Refining a minibinder against a Halolamina PemK/MazF toxin

The target is a type II toxin-antitoxin system PemK/MazF family toxin from Halolamina.

Target sequence: MREIRNGDVIWSEDLYKDGNAGRPLLVIGNAEMTEHGMQFVCVNLTSRGYHEHSIAIKEGEYEDAPLPLESHALPWVFQTLSREHVRSYKTCIVAEKLRTITEAARSYLGREA

Starting binder sequence: MREFYVDFTPFGLPAQRVTIDVRRSGNVTIVIAKFPDGRILALSKRGDKPPVEPDLYDDDDEIKAIDVDANALFDLLLRLAAQ

All structures and binding effects described here are computed rather than measured.

The V28->R + R46->K variant should bind the target far less tightly than the starting design. Originally, binder V28 rests against target E59 and P66, while binder R46, on the next strand, hydrogen bonds to the backbone of target E59, Y62 and D64. The variant cannot be placed reliably on the target. Lysine probably cannot reproduce arginine's spread of hydrogen bonds, though either mutation could be responsible. The starting sequence remains the working design.

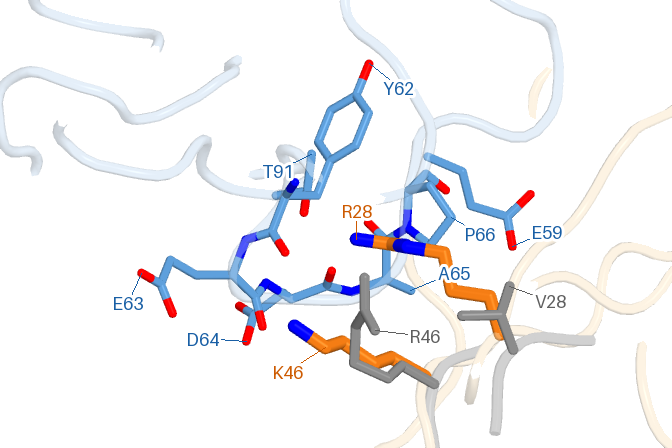
V28->R + R46->K laid onto the earlier pose, with old side chains gray, new ones orange and target residues, including E59, Y62, D64 and P66, blue. The close-ups each come from a single predicted structure, whose polar contacts are dashed; the description keeps to bonds found in a majority of the models.

Our model estimates that I63->V leaves binding about the same. Binder I63, in strand 6, pairs its backbone with target G22 and touches target P24. Valine keeps both interactions and adds contact with target W11, while binder R46 and E53 each give up a contact. Both side chains are branched and suit a strand, which may explain the tolerance. The working design keeps I63.

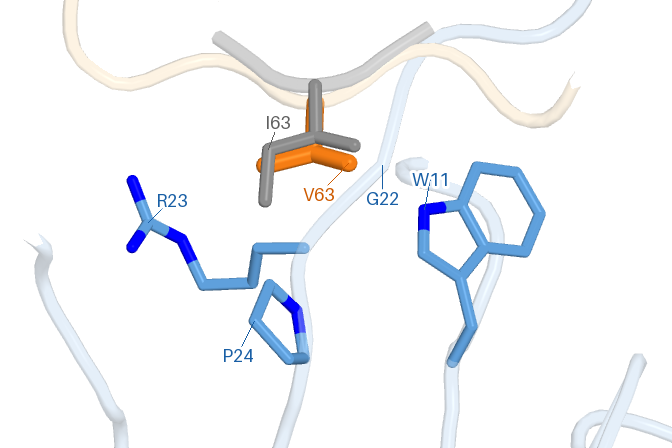
I63->V beside target W11, G22 and P24.

Following S44->I + V52->N, the binder is predicted to bind more weakly. Binder S44, in strand 4, hydrogen bonds to the backbone of target P66, and the binder's loop residue V52 lies against target A65 and K90. No dependable complex emerges, but losing the serine hydroxyl and making a nonpolar contact polar are both plausible costs. Neither mutation is kept.

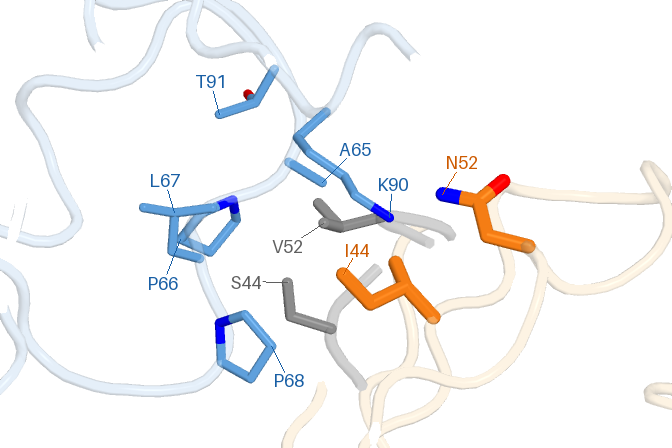
S44->I + V52->N near target A65, P66, P68 and K90.

The D55->K + Y57->W variant should bind far less tightly than the working design. In binder strand 5, D55 forms a salt bridge with target K90, and Y57 leans on target L69. The new arrangement is uncertain, but lysine would put like charges together, and tryptophan may be too bulky. The pair is dropped.

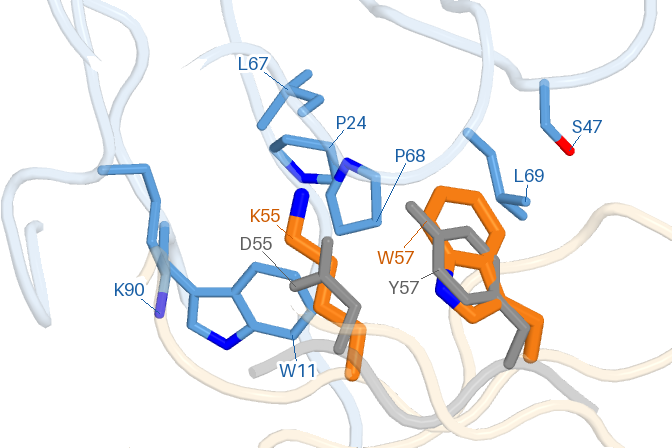
D55->K + Y57->W with target residues including W11, L69 and K90.

Our model estimates that E53->Y + D61->P diminishes binding. Binder E53 hydrogen bonds to target S88 and K90, while binder D61 bonds to target T46 and S47 and pairs with the charge of target R23. The variant has no trustworthy placement. Proline lacks both the carboxylate and a backbone NH, so it may disrupt strand 6, although the tyrosine could also contribute. The working design stands.

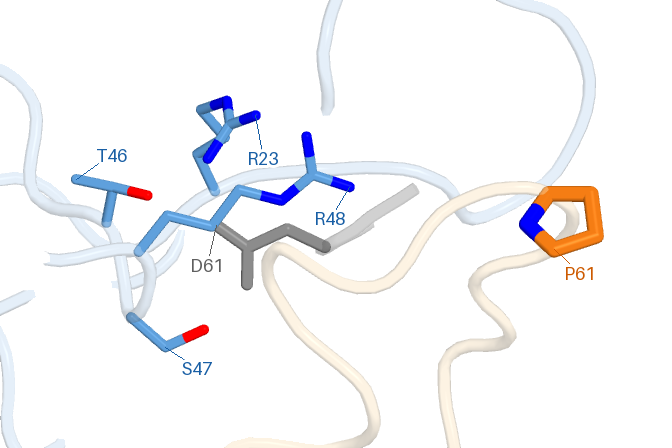
D61->P laid onto the earlier pose, near target R23, T46, S47 and R48.

Following R46->H + E53->W, binding is expected to be weaker. Again the modelled complex is too uncertain to read. Histidine is probably too short to reach the target backbone at E59, Y62 and D64 as arginine does, and tryptophan removes the acidic group that bonds to target S88. Both mutations are discarded.

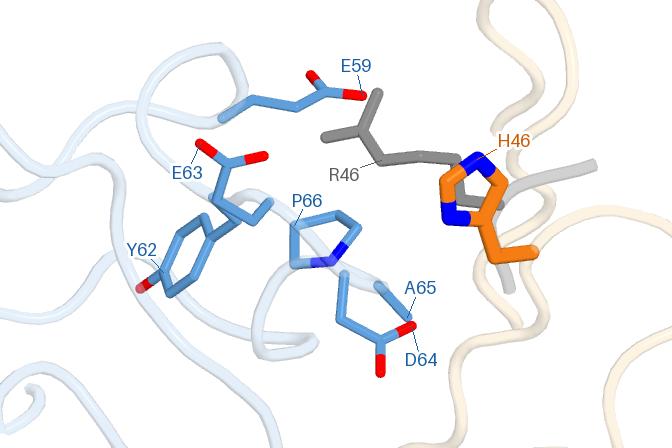
R46->H beside target E59, Y62, D64 and A65.

The D61->E + E62->Y variant should bind more tightly than the working design. Binder E62 touches only target A21, whereas tyrosine lies against target W11, P24, T46 and S47 and hydrogen bonds to S71. An aromatic ring with a polar tip seems well matched to this mixed surface. Binder E61 loses the salt bridge to target R23 but retains the bonds to T46 and S47, and nearby binder D59 gains a salt bridge to target R48. Their separate shares are unknown, and both mutations enter the working design.

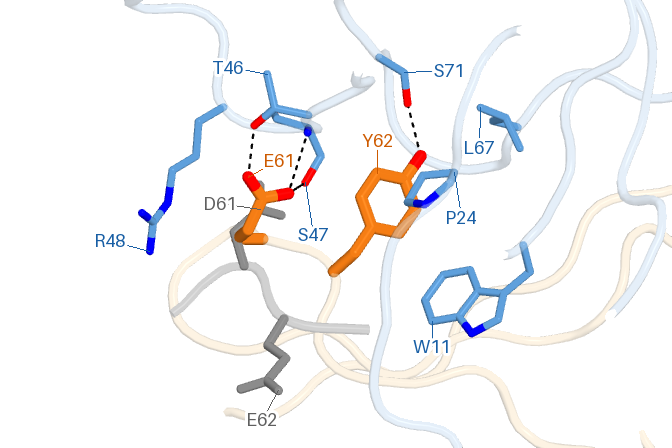
D61->E + E62->Y among target W11, P24, T46, S47, R48 and S71.

Our model estimates that L43->I + A65->L reduces binding. Binder position 43 only grazes target P68 with either side chain. Binder A65, in strand 6, sits against target W11, but leucine there holds no consistent contact, suggesting that this spot suits a small residue. The pair is set aside.

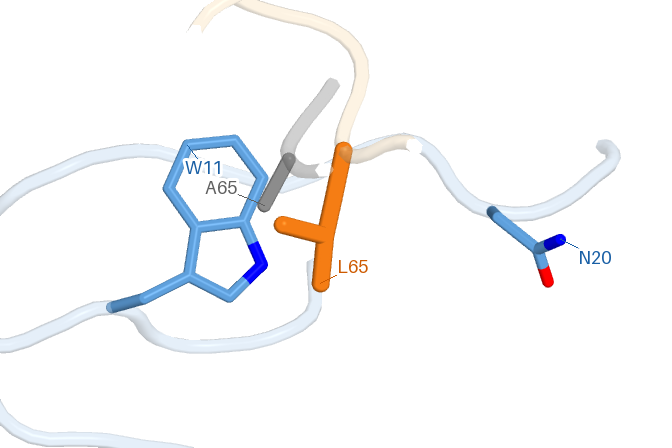
Binder A65->L near target W11 and N20.

Following V28->K + E53->Q, the binder is predicted to bind much more weakly. Glutamine cannot keep the salt bridge that binder E53 now makes with target K90, and lysine replaces the compact valine against target E59 and P66. No reliable structure is available to separate the effects. Both long, positive replacements for V28 accompany large losses, which hints that they fit poorly there. Neither mutation is carried forward.

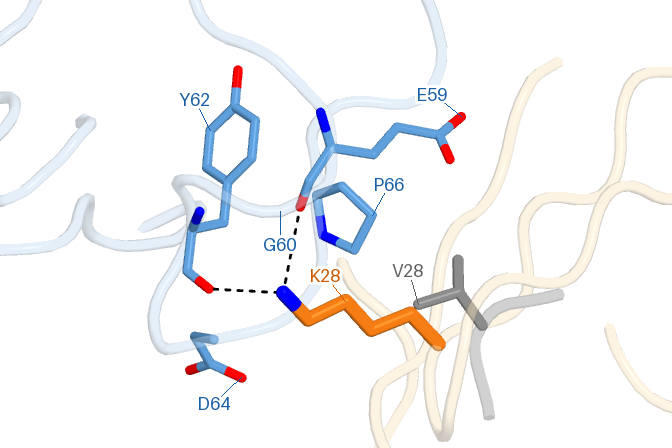
V28->K near target E59, Y62, D64 and P66.

The V52->E + E61->M variant should bind about as well as the working design. Binder position 52 loses its hold on target A65 and K90, while methionine trades hydrogen bonds for packing against a target patch that includes P24, L45 and L69. The binder also shifts, moving its V28 and I30 off target P66 and P68 and onto target A65. Gains and losses appear to cancel, and the working design is unchanged.

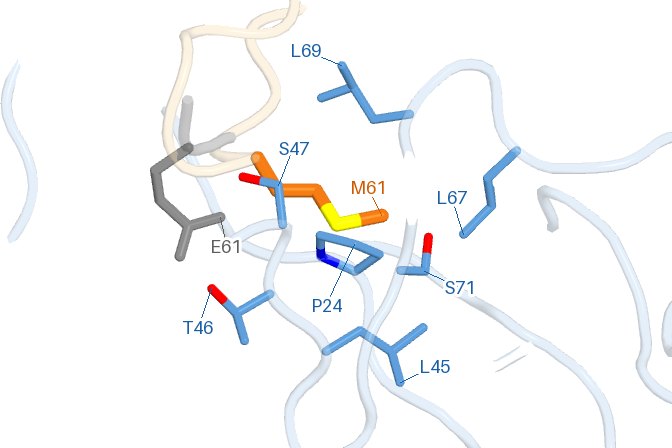
E61->M among target P24, L45, T46, S47 and L69.

Our model estimates that K45->L + I63->M greatly diminishes binding. In the working design, binder K45 merely brushes target A65, and binder I63 now has only marginal contact with target W11, A21 and G22. The variant cannot be positioned with confidence, and these slight contacts do not explain the loss. It is not adopted.

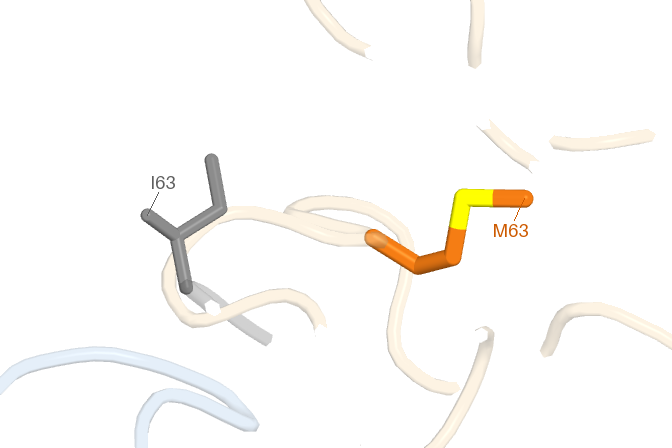
I63->M laid onto the earlier pose, with no target residue close enough to be drawn.

Following E53->I + D55->F, the binder is expected to bind more strongly. Both acidic residues in strand 5 give up salt bridges to target K90. In their place, isoleucine contacts target A65, K90 and T91, and phenylalanine reaches target W11, L67, P68 and K90. Lysine has a long hydrocarbon stem, so K90 and its neighbors plausibly offer a nonpolar surface that is worth more buried than paired by charge. Both mutations join the working design.

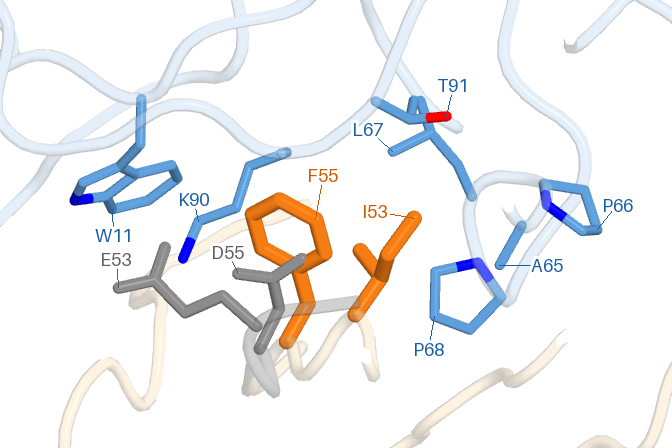
E53->I + D55->F with target W11, A65, L67, P68, K90 and T91.

The P54->A variant should bind more tightly than the working design. Binder P54 hardly reaches target K90, and alanine makes no lasting contact, so the effect is probably indirect. Removing a proline may let strand 5 settle differently: binder I53 gains target L67 and binder Y62 regains target W11, although binder I30 and F55 lose contact with target P68 and L67, respectively. A54 is kept.

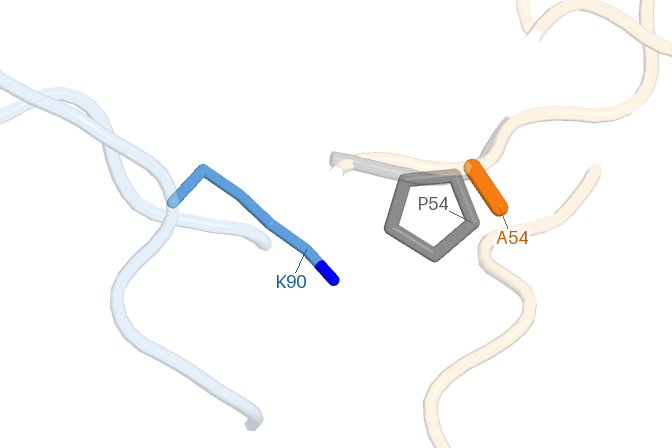
P54->A near target K90.

Our model estimates that I53->M + I63->V makes little difference to binding. Methionine covers much the same target patch as isoleucine, exchanging P68 for P66, and valine makes a backbone hydrogen bond with target G22. Binder position 53 appears to accept more than one nonpolar shape. The working design retains both isoleucines.

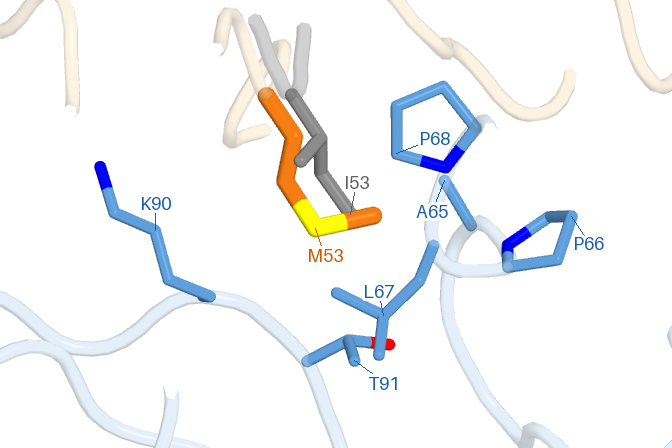
I53->M against target A65, P66, L67, K90 and T91.

Following I40->L + I53->L, binding is predicted to be stronger. Binder L53 keeps the contacts with target A65, L67, K90 and T91 but releases P68, while binder I30 and F55 recover target P68 and L67, respectively. Binder position 40, in strand 4, goes from no stable contact to skimming target L69. The gain may reflect a better fit across the sheet and cannot be assigned to either leucine alone. Both are carried forward.

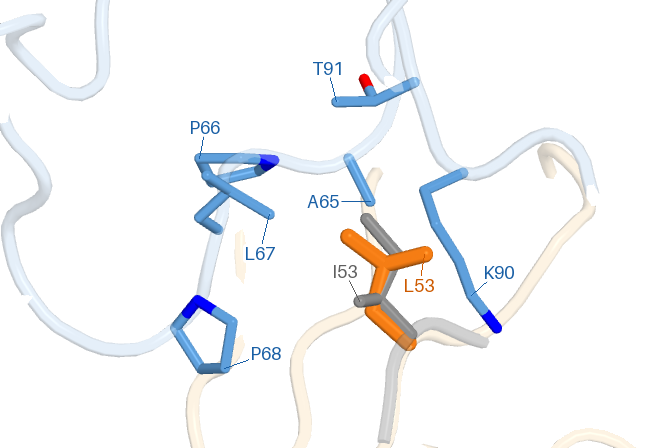
I53->L with target A65, L67, P68, K90 and T91.

The E61->D + K64->P variant should bind far less tightly than the working design. The shorter aspartate still reaches target T46 but loses its bonds to S47, and binder D59 and D60 lose a salt bridge to target R48 and a hydrogen bond to target S47, respectively. Proline loosens the contact that binder K64 makes with target N20. Since aspartate does bond to S47 in the starting design, distortion of strand 6 by proline may be part of the cause. The pair is rejected.

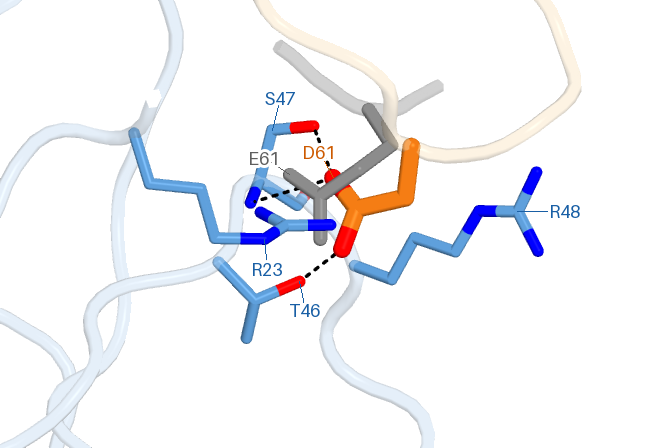
E61->D near target R23, T46, S47 and R48.

The best design overall carries I40->L + E53->L + P54->A + D55->F + D61->E + E62->Y. Its interface is modelled with confidence, and it is predicted to bind far better than the start.

Final binder sequence: MREFYVDFTPFGLPAQRVTIDVRRSGNVTIVIAKFPDGRLLALSKRGDKPPVLAFLYDDDEYIKAIDVDANALFDLLLRLAAQ

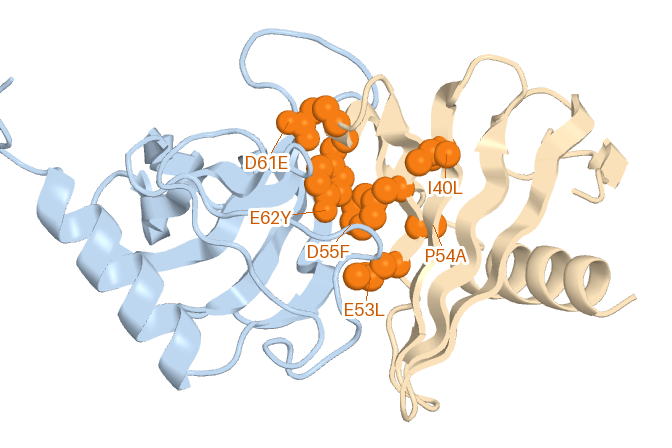
The final complex, with the target pale blue, the binder pale orange and side chains that differ from the start as orange spheres.

The predictions favor a binder that covers the target surface around W11, A65, L67, P68 and K90 with nonpolar side chains: an aliphatic residue such as leucine at binder position 53 and phenylalanine at 55, with alanine rather than proline between them. They also favor tyrosine at 62, reaching target P24 and S71, together with glutamate at 61 and an acidic loop facing target T46, S47 and R48. Methionine at 61 appears tolerable in a shifted pose. On the other side of the interface, the favored designs keep a compact valine at binder 28, with serine at 44 and arginine at 46 to hydrogen bond to the target backbone.

The predictions disfavor long positive side chains at binder 28 or 55, replacements for R46, extra bulk at 65, and proline at 61 or 64. Each of these cautions comes from paired mutations, so it is less certain for any one position than for the pair.